# A nanobody against a phosphopantetheine-binding protein, read one substitution at a time

The target is a phosphopantetheine-binding protein from unclassified Streptomyces, and the sequence shown may be only one domain of it. The binder is a nanobody.

Target sequence: MEADWPEEFETLVRGYLPRLRDEDRLHPDSDLINLGLDSLNAVGLLLDLEGAFDVMVPADGLNIRTVQSPSSLWSTIDELRKA

Starting binder sequence: EVQLVESGGGLVQPGGSLRLSCAASDYTFSRSDFGWYRQAPGKGREFVAAIATDYLALYADSVKGRFTISRDNSKNTVYLQMNSLRAEDTAVYYCAAVVARGNGERYWGQGTQVTVSS

Backbone model:
């Protein structure tokens, strides 16, 4: 499968997933909550992604569904970069 | 020890508004991420909203557009503005905190009751 996101994104996301082993693949539809991303720590991940990709989350915030999978999260970041 | 004290709960009619406050007792506030969770009788505790140290906000689908989380670092206080309240919003609301970039230790308040009923 082709990678759907930059390596920098994967490195940051993996740091929030204690249940994902180093040898396991992070799939576009992986359930990040099942892999250990709790809802409160998800704002920390989003803050890290803002800095890494020089984007800004809208002032009215995001829906928690945004952080449910790597694909939904990357799609959101990628759209913010292109705006 | 960090203590979190919620206030602002009460009885309100459907369609009404309430503003919850969460006061922190410690000066680690500016380094902490905060969230609101709620628990209705007989159900598990569910996520409502969270706010990062830079004010980035994240909301549960069921409340986005109706609730707004905010923080005032000068008052060590987090707020939850709840508008367009519905019966299904009835729950005990809990404030939670975690120190950003820490080891993940989480602190909880004792909760404040919100009841939406005619």
């Amino acid at each position: 499968m082709e990678a759907d996101w930059p390596e920098e994104f994967e490195t940051l996301v993996r740091g929030y997933l204690p249940r994902l082993r180093d040898e396991d693949r992070l799939h576009p539809d992986s359930d990040l909550i099942n892999l250990g991303l709790d809802s409160l720590n998800a704002v920390g991940l989003l803050l890290d992604l803002e800095g890494a990709f020089d984007v800004m989350v809208p002032a009215d915030g995001l829906n928690i569904r945004t952080v449910q999978s790597p694909s939904s999260l990357w799609s959101t970041i990628d759209e913010l970069r292109k705006a | 020890e960090v203590q979190l004290v919620e206030s602002g709960g009460g009885l309100v009619q459907p369609g009404g508004s309430l503003r919850l406050s969460c006061a922190a007792s410690d000066y680690t506030f500016s380094r902490s991420d905060f969230g609101w969770y709620r628990q209705a009788p007989g159900k598990g505790r569910e996520f409502v909203a969270a706010i990062a140290t830079d004010y980035l906000a994240l909301y549960a689908d069921s409340v986005k557009g109706r609730f707004t989380i905010s923080r005032d670092n000068s008052k060590n206080t987090v707020y939850l503005q709840m508008n367009s309240l519905r019966a299904e919003d009835t729950a005990v609301y809990y404030c939670a905190a975690v120190v950003a970039r820490g080891n993940g230790e989480r602190y909880w308040g004792q909760g404040t009751q919100v009841t939406v009923s005619s």

Every structure and every verdict below is computed; no affinity has been measured. Numbering is sequential along each chain.

## The site and the starting interface

Where does the starting binder sit? Its CDR2 covers a largely hydrophobic patch of the target. L56 and L58 of the binder rest against V43 and L46, with L56 also reaching V57 and L58 reaching L62 and I64. The backbones of A57 and Y59 pair with the target's backbone at L62 and, for Y59, I64.

What surrounds that patch? Charge, mostly. The binder's D61 forms a salt bridge with the target's R65, and its R106, in CDR3, forms one with D38. The binder's D54 lies near the target's E50, a meeting of like charges. In CDR1, D33 rests against V43.

## CDR2 on the hydrophobic patch, with CDR1 and CDR3 beside it

Could I trouble you to assess whether A57V with L58G turns the starting design into a better or a worse binder? A much worse one, by prediction, so the starting design stays the incumbent. Both residues are in CDR2. A57 pairs through its backbone with L62, while L58 fills a pocket formed by V43, L46, L62 and I64. The variant has no reliable modelled placement, so its new contacts can't be read. Glycine has no side chain to offer those hydrophobic residues, which may contribute, but the trial can't divide the blame.

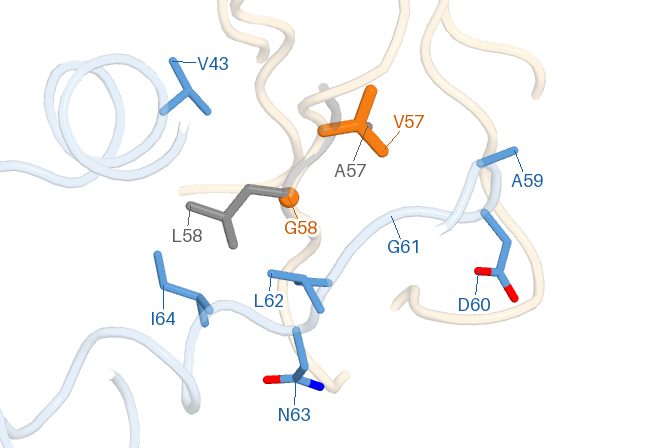
Close-up of A57V and L58G, laid onto the earlier design's pose, with the old side chains gray, the new ones orange and the target's residues blue, including V43, L62 and I64. In every panel, a dashed line is a polar contact in that particular model; only those that persist from model to model count as bonds in the text.

I'm sorry to bother you, but could you say whether G35W with R106W is a favourable change for binding the target? No, it is strongly unfavourable in the predictions, and the incumbent stands. G35, in CDR1, only grazes L40 of the target. R106, in CDR3, holds a salt bridge with D38 and lies along L40. With tryptophan at both positions, the model can't settle on a pose. Two bulky rings may simply crowd this area, though which one matters more is unknown.

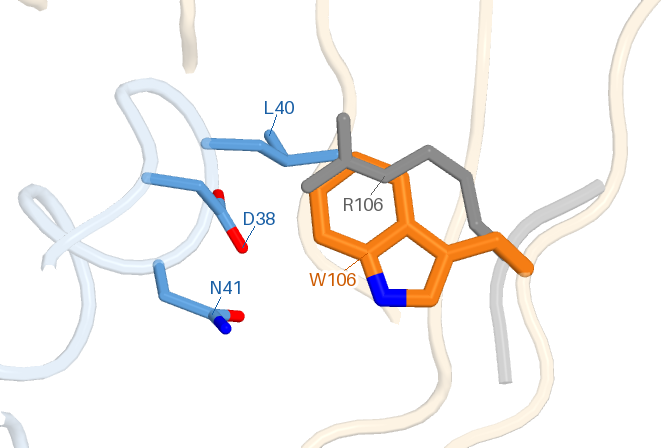
Close-up of R106W, laid onto the earlier design's pose, with the target's D38, L40 and N41.

Thinking about L58Y with Y59P for the binder. Worth it? Probably not; binding is predicted to fall sharply, and the incumbent is kept. Here L58 gives up its place among V43, L46, L62 and I64 to a larger, more polar side chain. Its neighbour Y59 pairs backbone to backbone with L62 and I64. No dependable pose comes out for the variant. Proline lacks the backbone N-H of other residues, so it may disturb that pairing, but the tyrosine could be equally at fault.

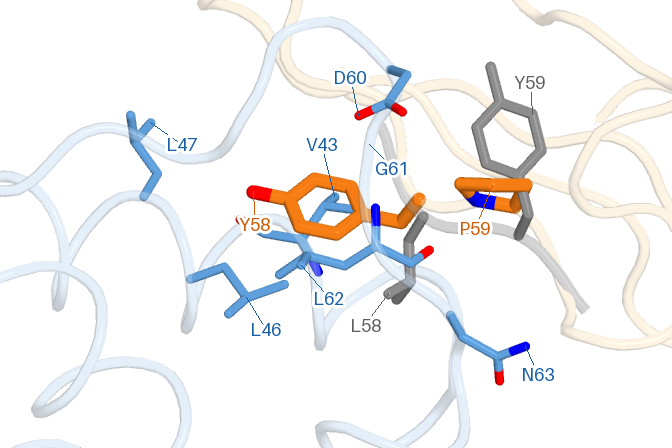
Close-up of L58Y and Y59P, laid onto the earlier design's pose, with target residues including V43, L46 and L62.

Does L58V with R101N weaken the interaction between the binder and the target? Yes, by a large margin in the predictions, so neither substitution is carried forward. L58 is the buried CDR2 leucine again. R101, in CDR3, makes only passing contact with the target's D48. The new interface can't be modelled with confidence. Valine is still hydrophobic but smaller than leucine, so it may fill the pocket less well. The asparagine arrives at the same time, which leaves that reading unproven.

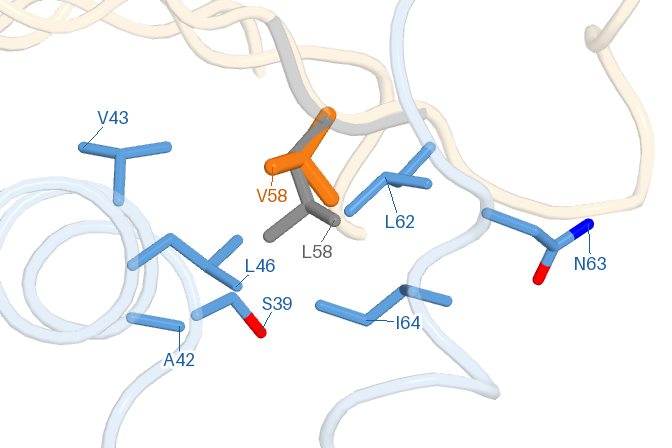
Close-up of L58V, laid onto the earlier design's pose, with target residues including V43, L46, L62 and I64.

## CDR1, the E50 side and the D38 corner

Does the F34Y variant bind the target less well than the incumbent? No, just as well, according to the predictions, and the starting design remains in place. F34 is a CDR1 residue at the edge of the interface, with a light touch on L40. Tyrosine keeps the aromatic ring, adds a hydroxyl and touches L40 just as lightly. Elsewhere, the binder's D61 no longer rests against N63. A similar ring in a marginal spot probably has little to change.

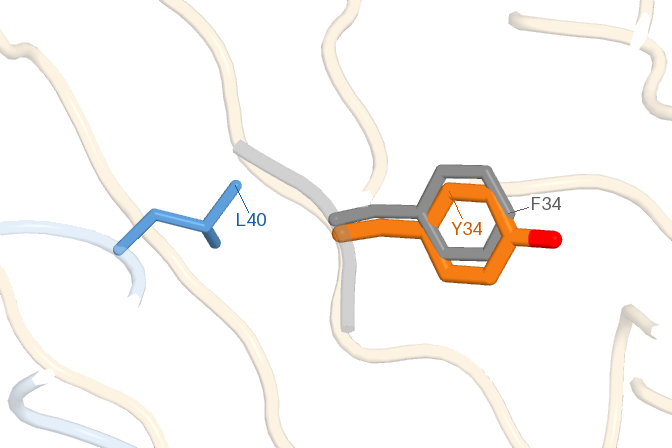
Close-up of F34Y, with the target's L40.

Rate D54N with R101G: helps, hurts, or neutral? Neutral, by prediction, and the incumbent keeps its place. D54, in CDR2, lies against L47 with its negative charge close to that of E50. Asparagine keeps the L47 contact and forms a hydrogen bond to E50. In CDR3, glycine gives up R101's slight contact with D48, and A50 of the binder now rests against V43. Removing the like charge looks sensible, but no overall gain is predicted for the pair.

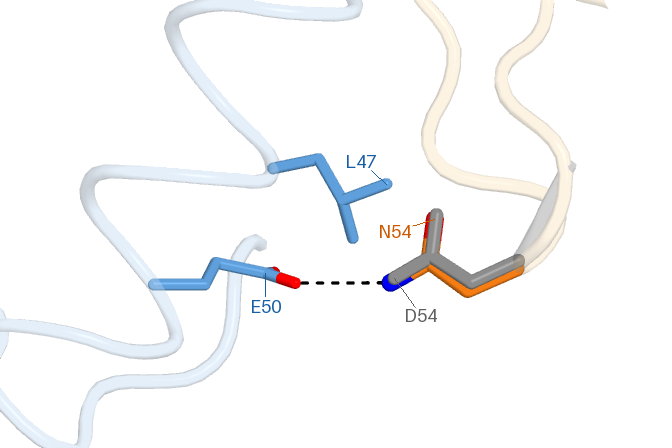
Close-up of D54N, with the target's L47 and E50.

Could I trouble you to assess whether D33N with R101G turns this into a better or a worse binder? Neither; it is predicted to stay comparable, and the incumbent is unchanged. Asparagine at 33, in CDR1, still lies against V43, as the aspartate does. Glycine at 101 again drops the light touch on D48. A50 gains contact with V43, while A52 and L58 lose theirs with that residue and D61 loses its packing against N63. These small gains and losses may roughly cancel.

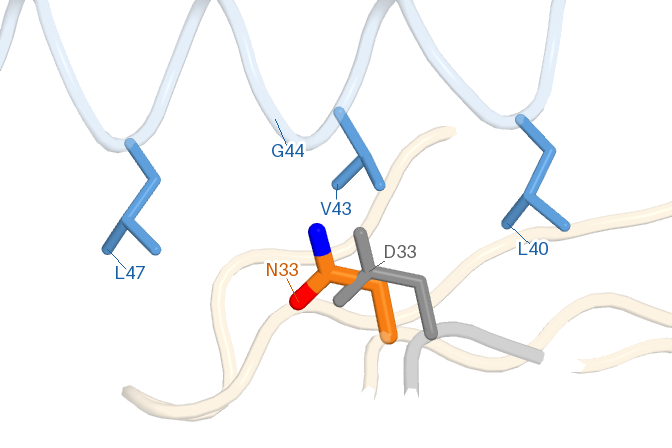
Close-up of D33N, with the target's L40, V43, G44 and L47.

I'm sorry to bother you, but could you say whether R106I is a favourable change for binding the target? Neutral, neither favourable nor harmful in the predictions, so R106 stays. The arginine bridges to D38 and lies along L40. Isoleucine has no charge to offer and only skims D38, L40 and N41. Meanwhile the binder's Y37 forms a hydrogen bond to D38 and settles against L40. That new polar contact may make up for the lost salt bridge.

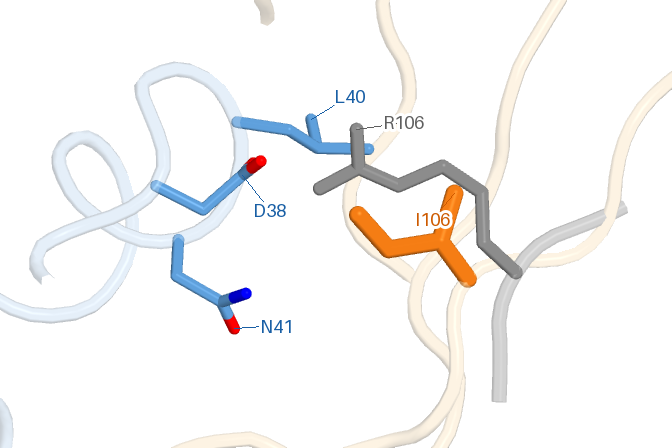
Close-up of R106I, with the target's D38, L40 and N41.

## The middle of CDR2

Thinking about L58F for the binder. Worth it? Probably not; a large drop in binding is predicted, and the incumbent holds. This substitution comes alone, so the result belongs to position 58. Leucine there touches V43, L46, L62 and I64. Phenylalanine is also hydrophobic, yet the model finds no convincing pose. Lack of greasiness can't be the explanation, so the larger aromatic ring may be a poor fit for a pocket that suits leucine.

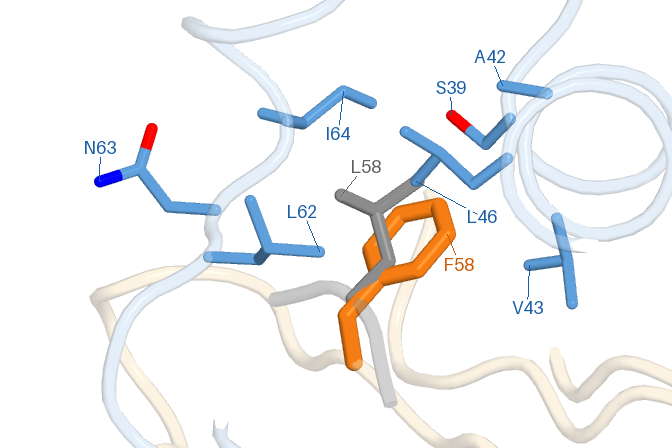
Close-up of L58F, laid onto the earlier design's pose, with target residues including V43, L46, L62 and I64.

Does A50G with Y59K weaken the interaction between the binder and the target? Yes, it is predicted to weaken it plainly, and the incumbent is retained. Position 50 only brushes L40 and V43, both before and after. K59 keeps the backbone pairing with L62 and I64. The losses lie around them: D33 and A52 no longer rest against V43, nor K64 against L62, although L58 gains contact with N63. Reduced hydrophobic contact fits the result, but the two substitutions can't be separated.

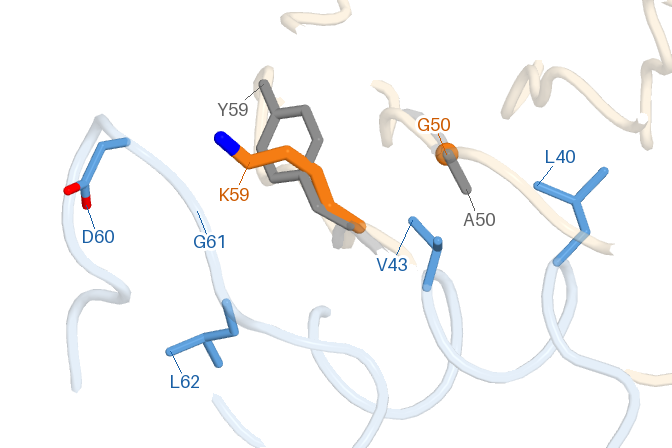
Close-up of A50G and Y59K, with target residues including L40, V43 and L62.

Does the Y55G variant bind the target less well than the incumbent? No, it is predicted to bind better, and Y55G is carried forward as the new incumbent. Y55 is a CDR2 residue with no lasting contact to the target, and the glycine has none either. The one gain is A50 resting against V43. The same gain appears in earlier trials with no predicted improvement, so it hardly accounts for this one. The contacts leave the benefit unexplained, though the substitution stands alone and earns the credit.

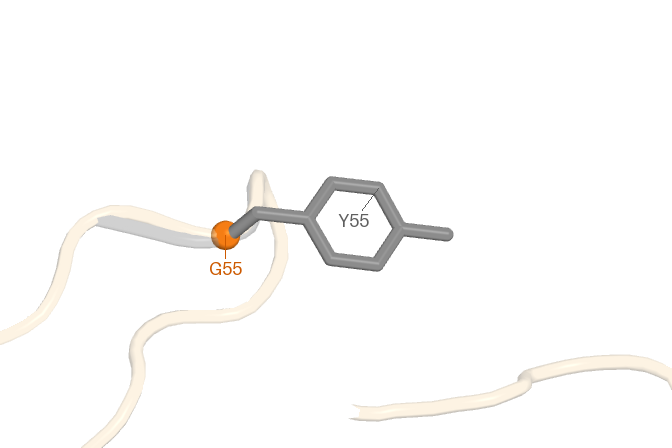
Close-up of Y55G, where no target residue is close enough to be drawn.

Rate Y59E, now made on the Y55G design: helps, hurts, or neutral? Hurts, and badly, in the predictions, so Y59 stays. The tyrosine's backbone pairs with L62 and I64 of the target. With glutamate, the modelled pose can't be trusted, so the fate of that pairing is unknown. The substitution swaps an aromatic ring for a negative charge, and either the lost ring or the added charge may be to blame.

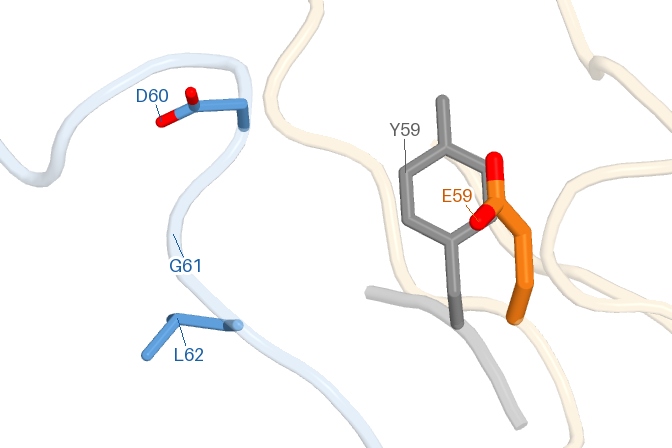
Close-up of Y59E, with the target's D60, G61 and L62.

## CDR1 and CDR3 over the helices

Could I trouble you to assess whether D33H with G102P turns this into a better or a worse binder? A better binder, by prediction, and both substitutions join Y55G in the new incumbent. D33 rests against V43; H33 does too, and adds G44. G102, in CDR3, touches nothing steadily, whereas P102 lies against Y16. Nearby, N103 forms a hydrogen bond to the backbone of G15, and Y37 forms one to S39. The cost is R101's salt bridge with D48 and A50's contact with L40. Proline's hydrophobic surface suits an aromatic neighbour such as Y16, but the gain belongs to the pair.

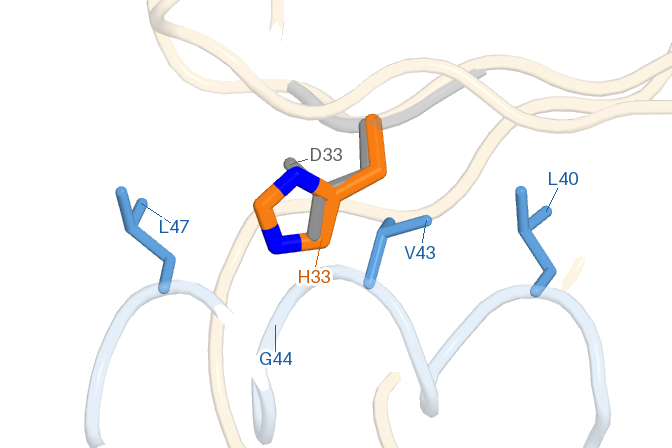
Close-up of D33H, with the target's L40, V43, G44 and L47.

I'm sorry to bother you, but could you say whether D54N with A97Y is a favourable change for binding the target? Yes, favourable in the predictions, and both are carried forward. D54 rests against L47 beside the like-charged E50; N54 keeps L47 and forms a hydrogen bond to E50. Position 97, in CDR3, just grazes L40 as alanine and as tyrosine alike. N103 also adds a backbone hydrogen bond to N41. Easing the repulsion at E50 may help, but A97Y arrives with it, and D54N paired with R101G earlier brought no predicted gain.

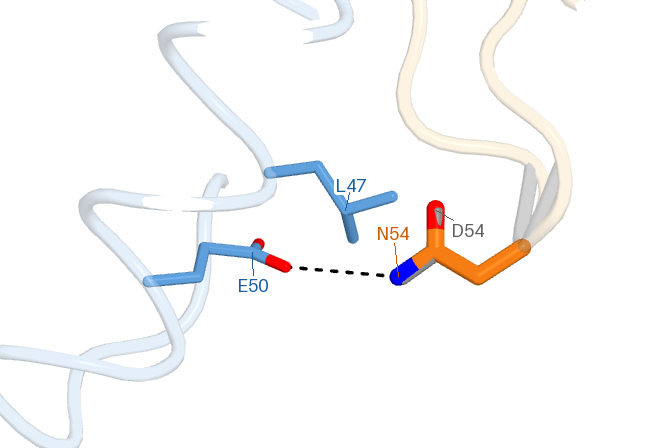
Close-up of D54N, with the target's L47 and E50.

## CDR2 pairing and the CDR3 tip

Thinking about A57S for the binder. Worth it? Not for binding; no real change is predicted, and A57 is kept. Alanine here pairs backbone to backbone with L62, and serine does the same. Both side chains are small, which probably lets the pairing carry on undisturbed. The added hydroxyl brings no new steady contact with the target.

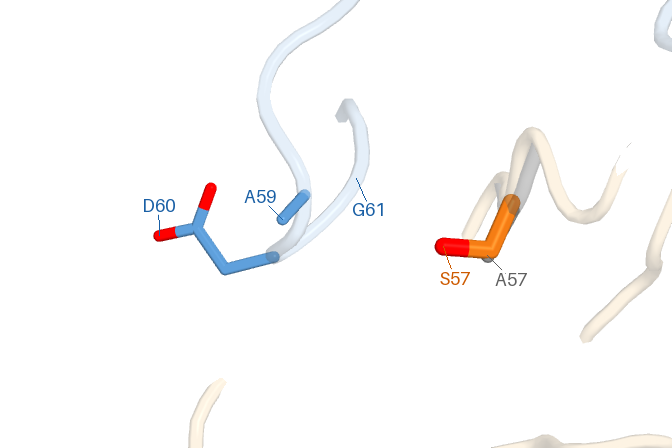
Close-up of A57S, with the target's A59, D60 and G61.

Does P102N weaken the interaction between the binder and the target? Yes, greatly, in the predictions, so the proline stays. P102 lies against Y16. N102 instead pairs backbone to backbone with G15, and the whole binder shifts. H33 moves from V43 to Y16, F47 loses I64, and Y37 exchanges its hydrogen bond to S39 for one to D38. Asparagine is polar and offers Y16 less hydrophobic surface, which may be why the earlier placement isn't held.

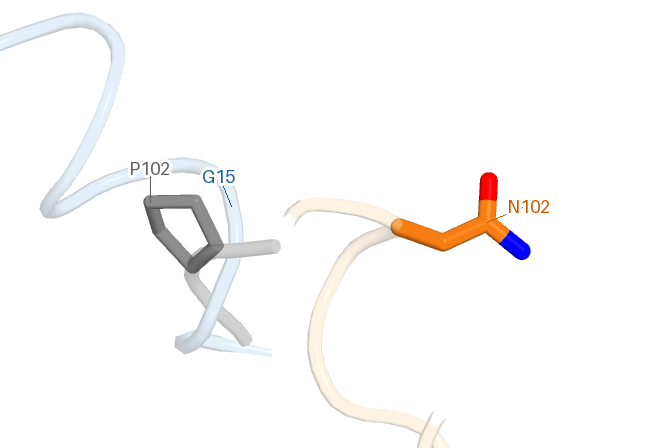
Close-up of P102N, with the old binder laid onto the new pose and the target's G15.

Does the Y59F variant bind the target less well than the incumbent? No, just as well, by prediction, and Y59 remains. Phenylalanine keeps the backbone pairing with L62 and I64, and the binder's K64 gains a salt bridge with D60. Losing the hydroxyl seems to cost nothing. As phenylalanine keeps the aromatic ring that glutamate and lysine lack, the ring may be what matters here, though the modelled target contacts at 59 are all backbone and don't show how.

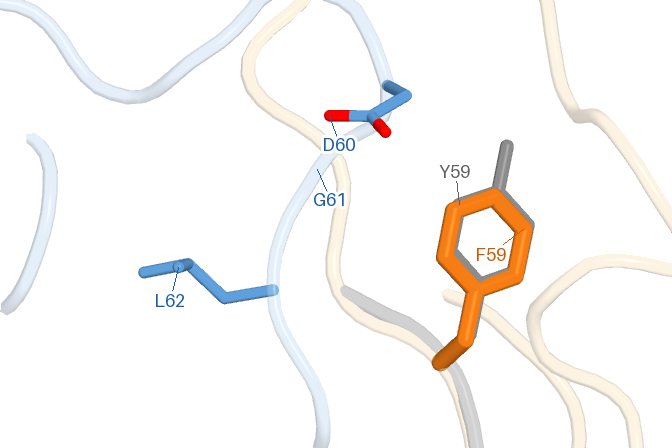
Close-up of Y59F, with the target's D60, G61 and L62.

Rate H33F with A52F: helps, hurts, or neutral? Hurts, severely, in the predictions, and the incumbent is unchanged. H33 rests against V43 and G44, and A52, in CDR2, against V43. Once both are phenylalanine, the model no longer commits to a pose. Two larger rings converging on V43 may be too bulky, but the trial doesn't show whether one alone would be tolerated.

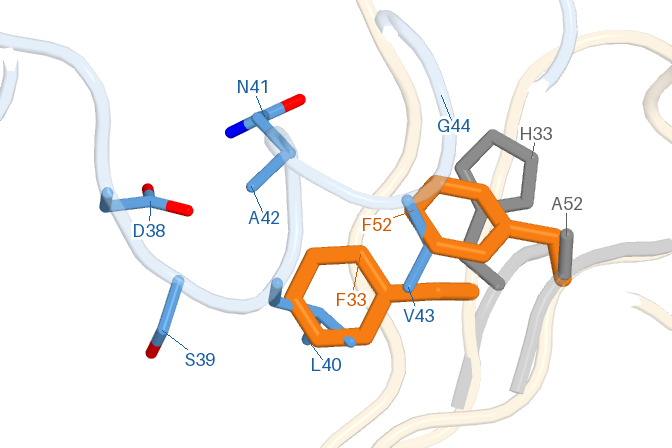
Close-up of H33F and A52F, laid onto the earlier design's pose, with target residues including L40, V43 and G44.

## The complete interface

Which design comes out best? The one carrying D33H, D54N, Y55G, A97Y and G102P, which is predicted to be far better than the starting design, with a confidently modelled interface.

Best binder sequence: EVQLVESGGGLVQPGGSLRLSCAASDYTFSRSHFGWYRQAPGKGREFVAAIATNGLALYADSVKGRFTISRDNSKNTVYLQMNSLRAEDTAVYYCAYVVARPNGERYWGQGTQVTVSS

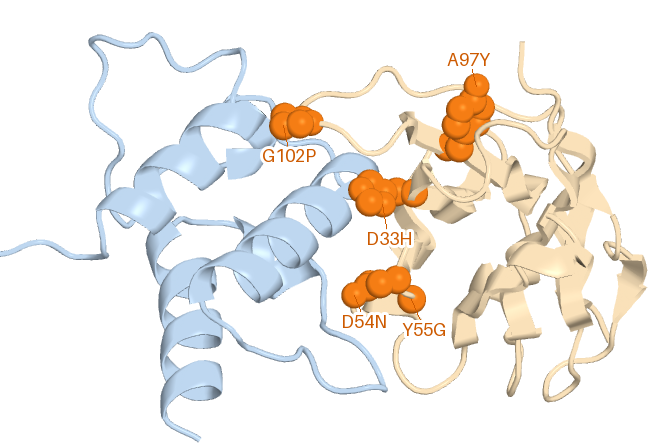
The whole final complex, with the target pale blue, the binder pale orange and the side chains that differ from the start shown as orange spheres.

## What this target wants from a binder

Which positions carry the interface? The predictions favor a hydrophobic CDR2 centred on L58, in the pocket of V43, L46, L62 and I64. Phenylalanine alone fails there, and glycine, tyrosine and valine fail in company, so leucine is the choice to keep. L56 adds contacts with L46, E50 and V57. Beside them, the backbones of 57 and 59 pair with L62 and I64. Position 57 accepts alanine or serine. Position 59 accepts tyrosine or phenylalanine, while glutamate is predicted to be very harmful, and lysine and proline do poorly in combinations.

What suits the edges? At 102, proline against Y16 is strongly preferred to asparagine. At 54, asparagine avoids the like charge of E50 and bonds to it, though its separate value is unsettled. Histidine at 33 belongs to a favourable pair, and its own share is unknown. Glycine at 55 helps by itself, for reasons the contacts don't reveal. R106 makes a salt bridge with D38, yet isoleucine did as well in the starting design, so that charge looks useful rather than essential.

What is best avoided? The predictions disfavor any tested replacement of L58, a negative charge at 59, and paired bulky aromatics, whether at 35 and 106 or at 33 and 52. They also counsel patience with contacts: a new one can appear without any predicted gain, and a gain can appear without a contact to explain it.